The target is a STAS domain-containing protein from Acidobacteriota.

Target sequence: MPTQITQIDDASGAHTILRIAGSLTLADAELLACICTELQAQRDVHITLDLSDLNFLDSDSAAVLARLKQQHGIALEGVHLLVQQVIDQAEQGQD

Starting nanobody, numbered sequentially along the chain: QVQLQESGGGLVQAGGSLRLSCAASGRKSAGLLMGWFRQAPGKEREFVAAVTWLLNNTYYADSVKGRFTISRDNAKNTVFLQMNSLKPEDTAVYYCAGIDISTGGSISIREVYWGKGTQVTVSS

Computed backbone of the complex, before any changes:
Amino acid sequence: MPTQITQIDDASGAHTILRIAGSLTLADAELLACICTELQAQRDVHITLDLSDLNFLDSDSAAVLARLKQQHGIALEGVHLLVQQVIDQAEQGQD
Amino acid sequence: QVQLQESGGGLVQAGGSLRLSCAASGRKSAGLLMGWFRQAPGKEREFVAAVTWLLNNTYYADSVKGRFTISRDNAKNTVFLQMNSLKPEDTAVYYCAGIDISTGGSISIREVYWGKGTQVTVSS
Repeated sequence: MPTQITQIDDASGAHTILRIAGSLTLADAELLACICTELQAQRDVHITLDLSDLNFLDSDSAAVLARLKQQHGIALEGVHLLVQQVIDQAEQGQD
Repeated sequence: QVQLQESGGGLVQAGGSLRLSCAASGRKSAGLLMGWFRQAPGKEREFVAAVTWLLNNTYYADSVKGRFTISRDNAKNTVFLQMNSLKPEDTAVYYCAGIDISTGGSISIREVYWGKGTQVTVSS
């Protein structure tokens, strides 16, 4: 199932929500990271990834999300409990 | 309505080189984040490389770093992938992808545009 990314900007342009739906494979997670980095380079924005509609997340993809959170200040919201466990394990592996 | 057309695929010996091209056309074809993905039979689609429109920032999968170079010519709406030191494991259909990255004060729907793919076969 292909990943769907919906971009929602606030009126000021200071905050962007990227809503992620479907399955997030490593290939899609790396593309998402490129999108996040480019948006931050274009202007000084705070990015939130809304993961509430995410159906699948493997450990490699979770590592990409953990690096975005830790290294780029990107917020992760809407994380289902099981997905949170995969992300937590990826963050521990980086310690 | 963006249309992406890949070219440059083919058969090459291991250690050889190929250059892939992807021309973007149609409405709103400028300003896209452009990239390459590949898929071998029976495997999941794999990210290869991407390049941004304004700043030409480049990104590579670890498996291709140092061997592949992505570039773009914004005047021609074309992205290139120079593939050097090719290995049999690089054999795949290579797909061009484009994403409209925009910012504004309203809800935007981001779309991924895909090309039809071009076959790259690396023989040992």

Nothing here is measured in an experiment: all structures and outcomes are computed predictions.

## Round 1: Ala50Asp

Is Ala50Asp, in the binder's CDR2, bad news for binding?

Result: Yes, predicted binding suffers. Ala50 only grazes the target's helical Cys34, and with aspartate the binder can no longer be placed with confidence. A charge probably fits poorly so close to the helix. Alanine stays.

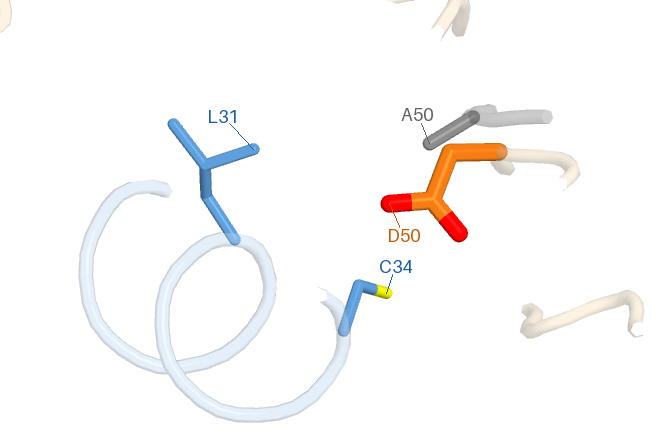
Ala50Asp, with the old side chain in gray, the new one in orange, and target residues Leu31 and Cys34 in blue. The close-ups each come from a single predicted structure, whose polar contacts are dashed; the description keeps to bonds found in a majority of the models.

## Round 2: Leu32Phe

Does Leu32Phe, in CDR1, favour binding or disfavour it?

Result: The prediction favours it strongly, and this becomes the best design so far. Neither side chain holds a steady contact with the target, so direct contacts do not explain the gain. Elsewhere, binder Phe47 now meets target Cys34 and binder Leu55 meets target Glu38, while binder Leu33 leaves target Ile35. Binder Glu44 also approaches the target's like-charged Asp58. The ring may act by changing how the binder sits.

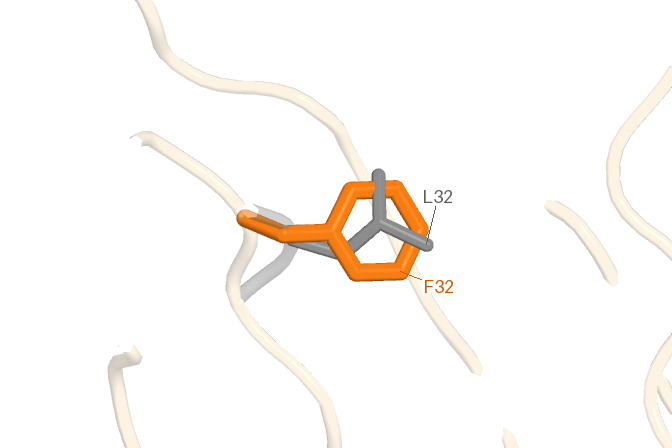
Leu32Phe, with no target residue near enough to draw.

## Round 3: Thr103Pro

Should we consider Thr103Pro, in CDR3, a downgrade from the best design so far?

Result: No, it is predicted to be essentially a lateral move. Both residues rest against target Arg43, suggesting that this spot tolerates a stiffer backbone and needs no hydroxyl. Threonine stays.

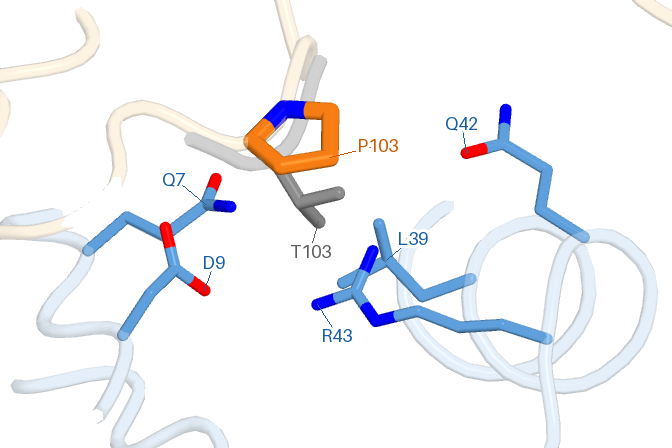
Thr103Pro with target residues Gln7, Asp9, Leu39, Gln42 and Arg43.

## Round 4: Leu55Tyr

Is Leu55Tyr, in CDR2, bad news for binding?

Result: Yes, modelled binding suffers badly. Leucine lies across the target's helical Glu38, Ala41 and Gln42. Tyrosine keeps only Ala41, adding a hydrogen bond to its backbone. Farther off, binder Gly104 loses its backbone hydrogen bond to target Asp9, binder Arg110 stops packing against target Ile5, and binder Glu44 moves away from target Asp58. The larger ring seems to disturb the fit more than its new bond can repay. Leucine stays.

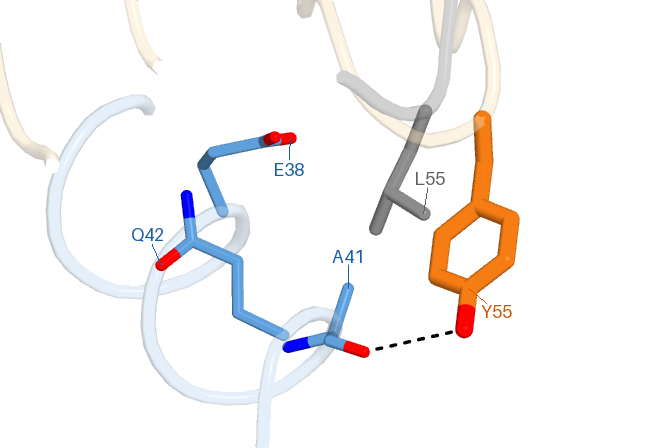
Leu55Tyr with target residues Glu38, Ala41 and Gln42.

## Round 5: Arg110Lys

Does Arg110Lys, in CDR3, favour binding or disfavour it?

Result: Neither, the prediction suggests. Like arginine, lysine pairs its backbone with the target's strand at Ile5, lies against Ile5 and Gln7, and hydrogen-bonds to Gln7. Either long chain with a polar tip appears able to do this job. Arginine stays.

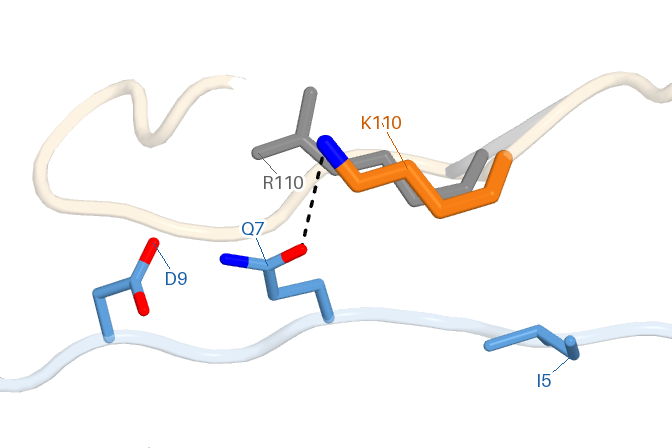
Arg110Lys with target residues Ile5, Gln7 and Asp9.

## Round 6: Ile101Asp

Would Ile101Asp, in CDR3, count as a downgrade from the best design so far?

Result: No, the computed outcome is about level. Isoleucine touches target Ile35 and Glu38, whereas aspartate finds no lasting partner, and the bond from binder Gly104 to target Asp9 goes too. However, binder Phe32 now reaches target Ile35, Glu38 and Leu39, which may make up for the loss. The replacement is not kept.

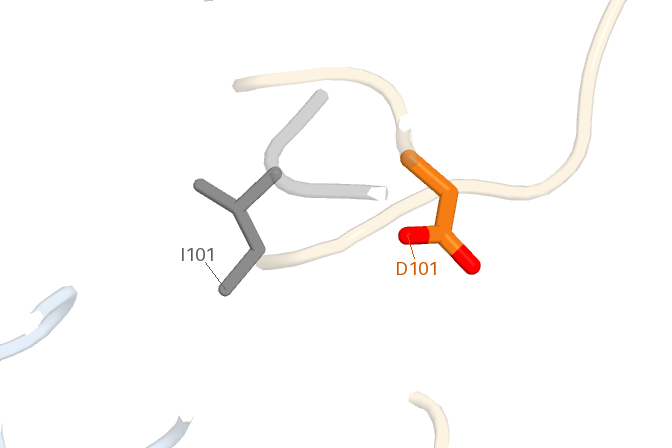
Ile101Asp, with the old binder laid onto the new pose and no target residue near enough to draw.

## Round 7: Arg110Asn

Back at position 110, is Arg110Asn bad news for binding?

Result: Yes, binding is predicted to suffer. Asparagine keeps the hydrogen bonds to target Ile5 and Gln7 but no longer packs against either. Binder Gly104 also loses its bond to target Asp9, and binder Glu44 draws away from target Asp58. Since lysine is tolerated, the short side chain's lost packing is a plausible cause. Arginine stays.

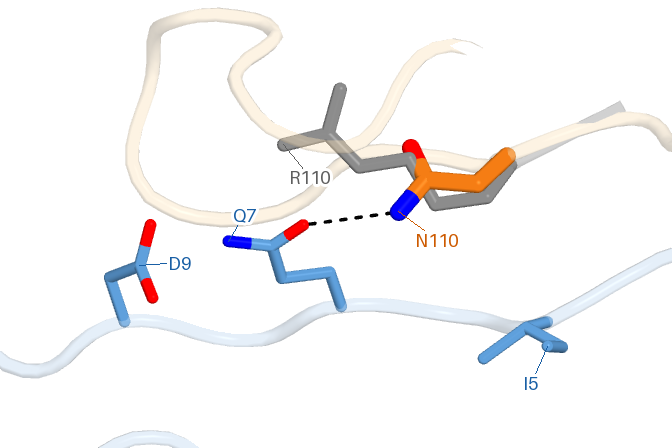
Arg110Asn with target residues Ile5, Gln7 and Asp9.

## Round 8: Leu33Arg

Does Leu33Arg, in CDR1, favour binding or disfavour it?

Result: The prediction disfavours it heavily. Leucine sits against target Cys34, while the arginine variant yields no reliable arrangement of the complex. Although this helix carries acidic residues, a long, charged side chain probably suits its nonpolar middle poorly. Leucine stays.

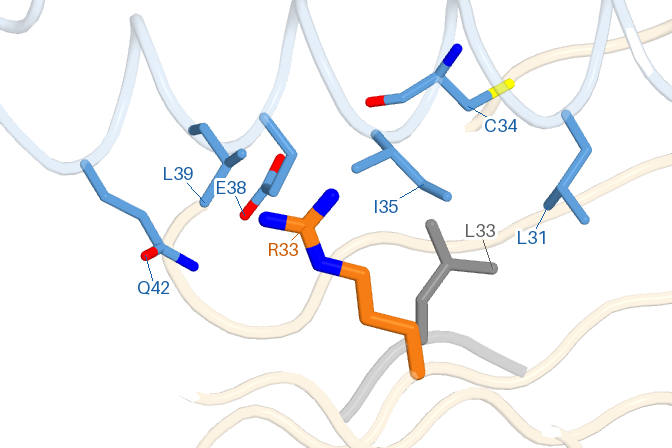
Leu33Arg laid onto the earlier design's pose, with target residues including Leu31, Cys34, Ile35 and Glu38.

## Round 9: Tyr59Asn

Should Tyr59Asn, in CDR2, be considered a downgrade from the best design so far?

Result: Yes, a large predicted downgrade. Tyrosine covers target Cys34 and Thr37 and hydrogen-bonds to Glu38. With asparagine, the binder's position becomes uncertain. Asparagine can form hydrogen bonds too, but it likely lacks the reach and broad surface needed here. Tyrosine stays.

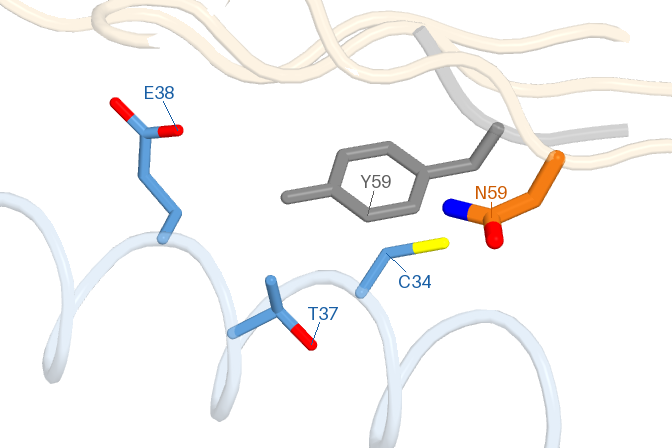
Tyr59Asn with target residues Cys34, Thr37 and Glu38.

## Round 10: Arg110Tyr

Is Arg110Tyr, in CDR3, bad news for binding?

Result: No, good news: predicted binding rises, and this becomes the best design so far. Tyrosine preserves arginine's hydrogen bonds and packing with target Ile5 and Gln7, and also reaches Ile35. Its ring plausibly bridges the nonpolar surfaces of strand and helix.

Other contacts shift as well. Binder Phe32 takes over target Ile35 and Glu38 from binder Ile101, binder Phe37 gains target Glu30, and binder Gly104 gives up its bond to target Asp9.

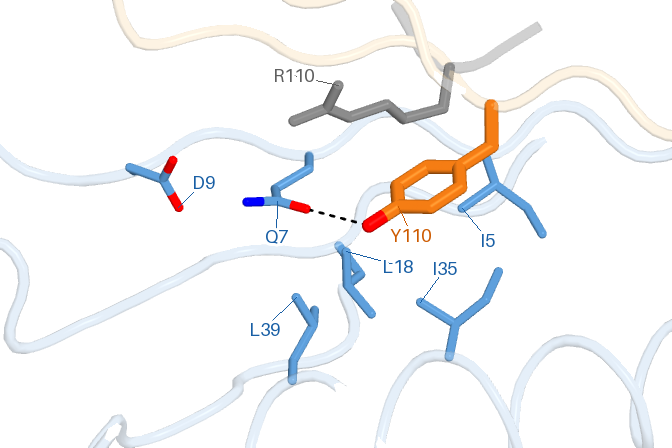
Arg110Tyr with target residues Ile5, Gln7, Asp9, Leu18, Ile35 and Leu39.

## Round 11: Ser108Leu

Does Ser108Leu, in CDR3, favour binding or disfavour it?

Result: Neither, as modelled. Both residues lie against target Gln7 and pair with it backbone to backbone, an interaction that needs no serine hydroxyl. Binder Ile107 gains contact with target Thr6, while binder Ser106 loses its backbone pairing with target Asp9. Serine stays.

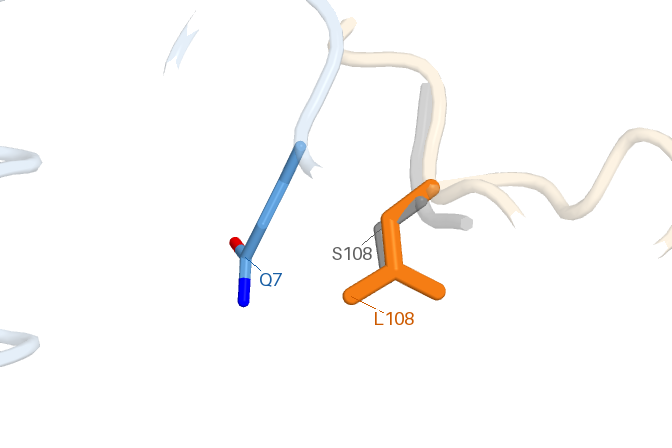
Ser108Leu with target residue Gln7.

## Round 12: Ile109Val

Is Ile109Val, next along CDR3, a downgrade from the best design so far?

Result: No, the prediction shows a sideways step. Isoleucine only brushes target Ile5, and valine brushes Ile5 and Thr6. With so little contact, trimming a carbon presumably costs little. Isoleucine stays.

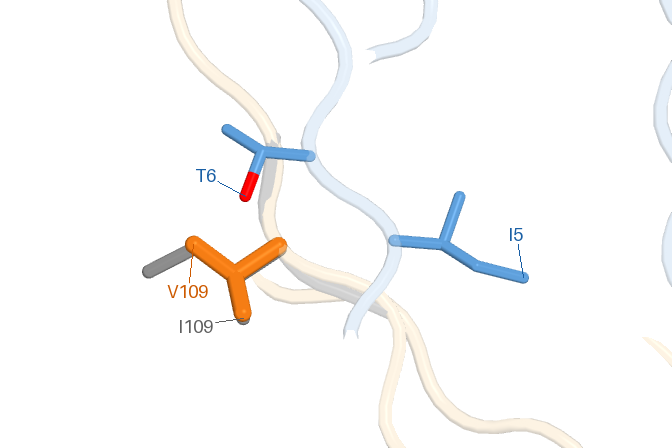
Ile109Val with target residues Ile5 and Thr6.

## Round 13: Tyr110Ile

Does Tyr110Ile, in CDR3, spell bad news for binding?

Result: Yes, computed binding falls sharply. Isoleucine keeps the backbone pairing and still touches target Ile5, Gln7 and Ile35, but the hydrogen bond to Gln7 is gone. Binder Phe32 loses target Ile35 and Glu38, and binder Phe37 loses target Glu30. New contacts from binder Leu33, Ile101 and Ser102, to target Glu38, Ile35 and Gln7 respectively, apparently do not compensate. Being nonpolar seems insufficient here, and tyrosine stays.

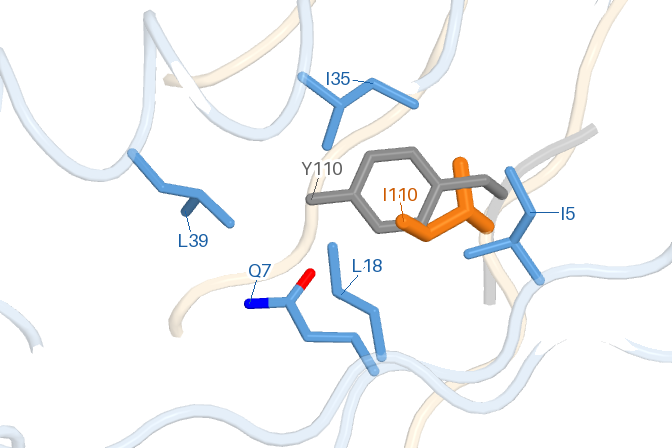
Tyr110Ile with target residues Ile5, Gln7, Leu18, Ile35 and Leu39.

## Round 14: Ile107Val

Does Ile107Val, in CDR3, favour binding or disfavour it?

Result: Neither, it seems from the prediction. Isoleucine skims target Thr6, Gln7 and Ile8, and valine still skims Thr6 and Gln7. The faint touch on Ile8 appears to matter little. Isoleucine stays.

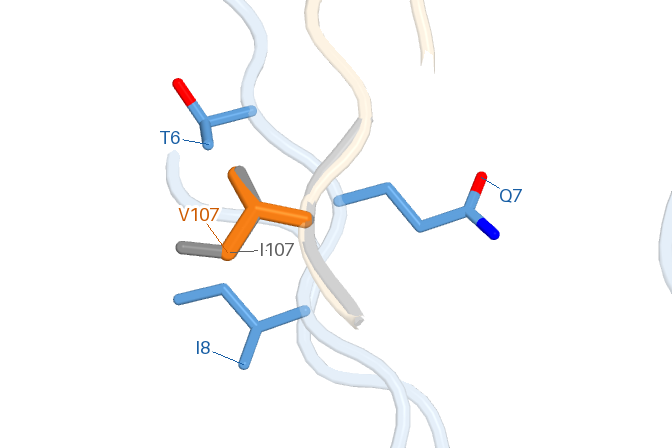
Ile107Val with target residues Thr6, Gln7 and Ile8.

## Round 15: Ala30Asn

Should we call Ala30Asn, in CDR1, a downgrade from the best design so far?

Result: No, expected binding is about the same. Neither residue steadily engages the target, so the added amide probably has nothing there to bond with or obstruct. Alanine stays.

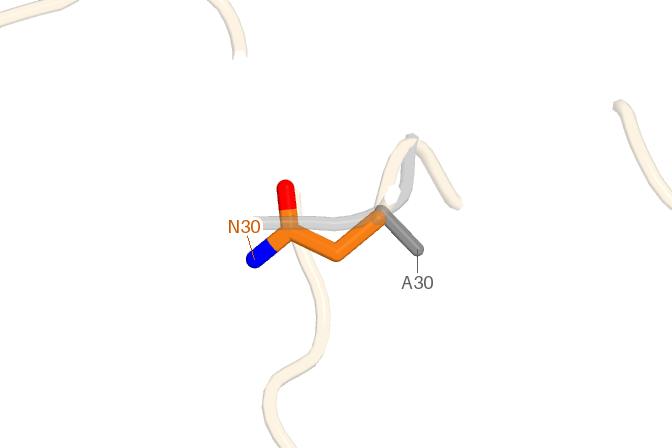
Ala30Asn, with no target residue near enough to draw.

## Round 16: Ser108Pro

Is Ser108Pro, in CDR3, bad news for binding?

Result: Yes, predicted binding suffers greatly. Proline retains contact and a backbone hydrogen bond with target Gln7, while binder Ser106 loses its pairing with target Asp9. Leucine causes that same loss without harm, so these contacts do not explain the drop. Proline restricts the backbone and lacks an amide hydrogen, which may make it a poor partner for the target's strand. Serine stays.

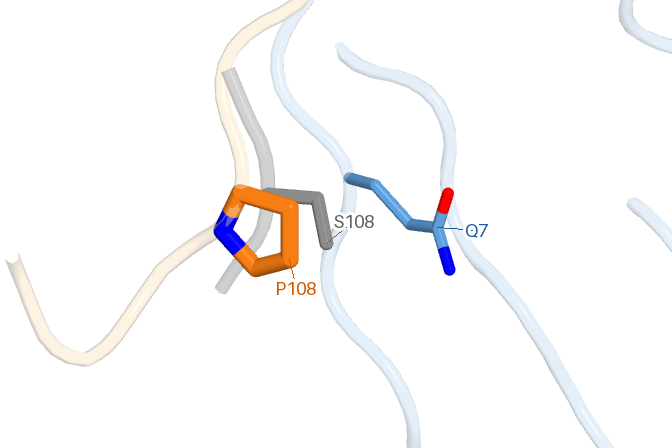
Ser108Pro with target residue Gln7.

## Round 17: Tyr110Glu

Does Tyr110Glu, in CDR3, favour binding or disfavour it?

Result: The prediction strongly disfavours it. Tyrosine spans target Ile5, Gln7 and Ile35, whereas glutamate leaves the complex without a trustworthy arrangement. Losing the ring and bringing a negative charge between nonpolar side chains are both likely costs. Tyrosine stays.

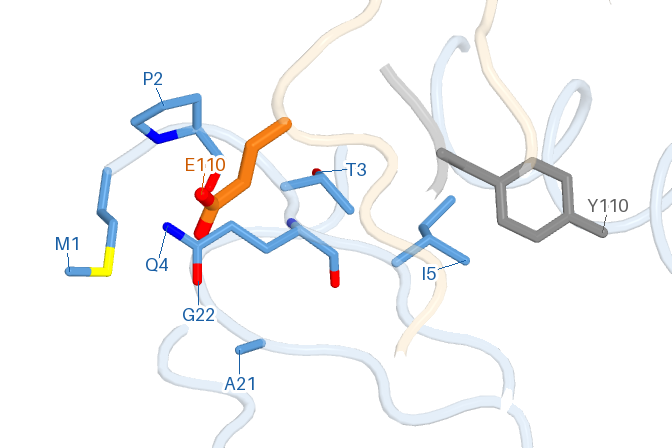
Tyr110Glu laid onto the earlier design's pose, with target residues Met1 through Ile5, Ala21 and Gly22.

## Round 18: Tyr110Phe

Would Tyr110Phe, at the same position, be a downgrade from the best design so far?

Result: Yes, a predicted downgrade. Phenylalanine keeps the backbone pairing and the packing against target Ile5, Gln7 and Ile35, but without the hydroxyl it loses the hydrogen bond to Gln7. The drop is smaller than with isoleucine, suggesting that ring and hydroxyl each contribute. Tyrosine stays.

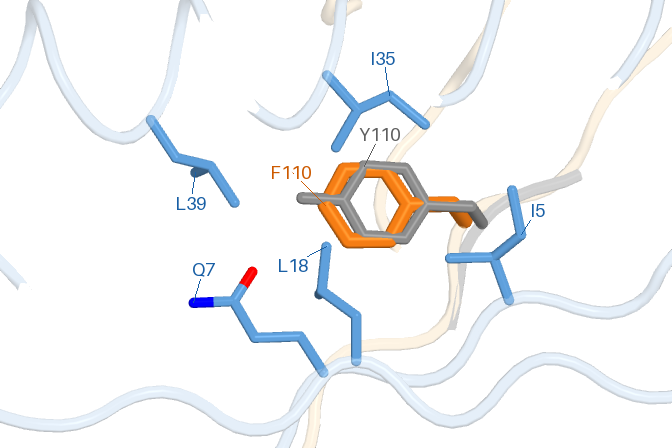
Tyr110Phe with target residues Ile5, Gln7, Leu18, Ile35 and Leu39.

## What this target wants

The best design overall is Leu32Phe/Arg110Tyr. It is predicted to bind far better than the starting nanobody, and its interface is modelled with confidence.

Final sequence: QVQLQESGGGLVQAGGSLRLSCAASGRKSAGFLMGWFRQAPGKEREFVAAVTWLLNNTYYADSVKGRFTISRDNAKNTVFLQMNSLKPEDTAVYYCAGIDISTGGSISIYEVYWGKGTQVTVSS

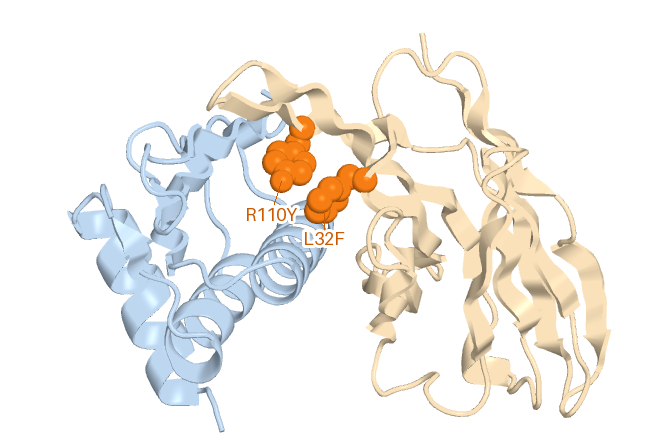
The whole final complex, with the target in pale blue, the binder in pale orange and the Leu32Phe/Arg110Tyr side chains as orange spheres.

The predictions favour a binder that holds the target's strand and helix together. Along the strand, binder Ser106, Ser108 and Tyr110 pair backbones with target Asp9, Gln7 and Ile5. Tyrosine is the best residue tried at 110, probably because it both bonds to target Gln7 and reaches target Ile35.

Over the helix, they favour nonpolar and aromatic binder side chains: phenylalanine at 32, leucine at 33 and 55, small alanine at 50, and tyrosine at 59, which joins Thr52 and Asn57 in hydrogen-bonding to target Glu38. Binder Phe37, Phe47, Leu54, Ile99, Val112 and Trp114 add further cover, though no replacement tests them.

The replacements tried at binder positions 30, 101, 103, 107 and 109 make little predicted difference. The predictions argue against aspartate at 50 or arginine at 33, both beside target Cys34, and against a bulky tyrosine at 55, a short asparagine at 59 or 110, and proline at 108. Once tyrosine occupies 110, they favour keeping both its ring and its hydroxyl.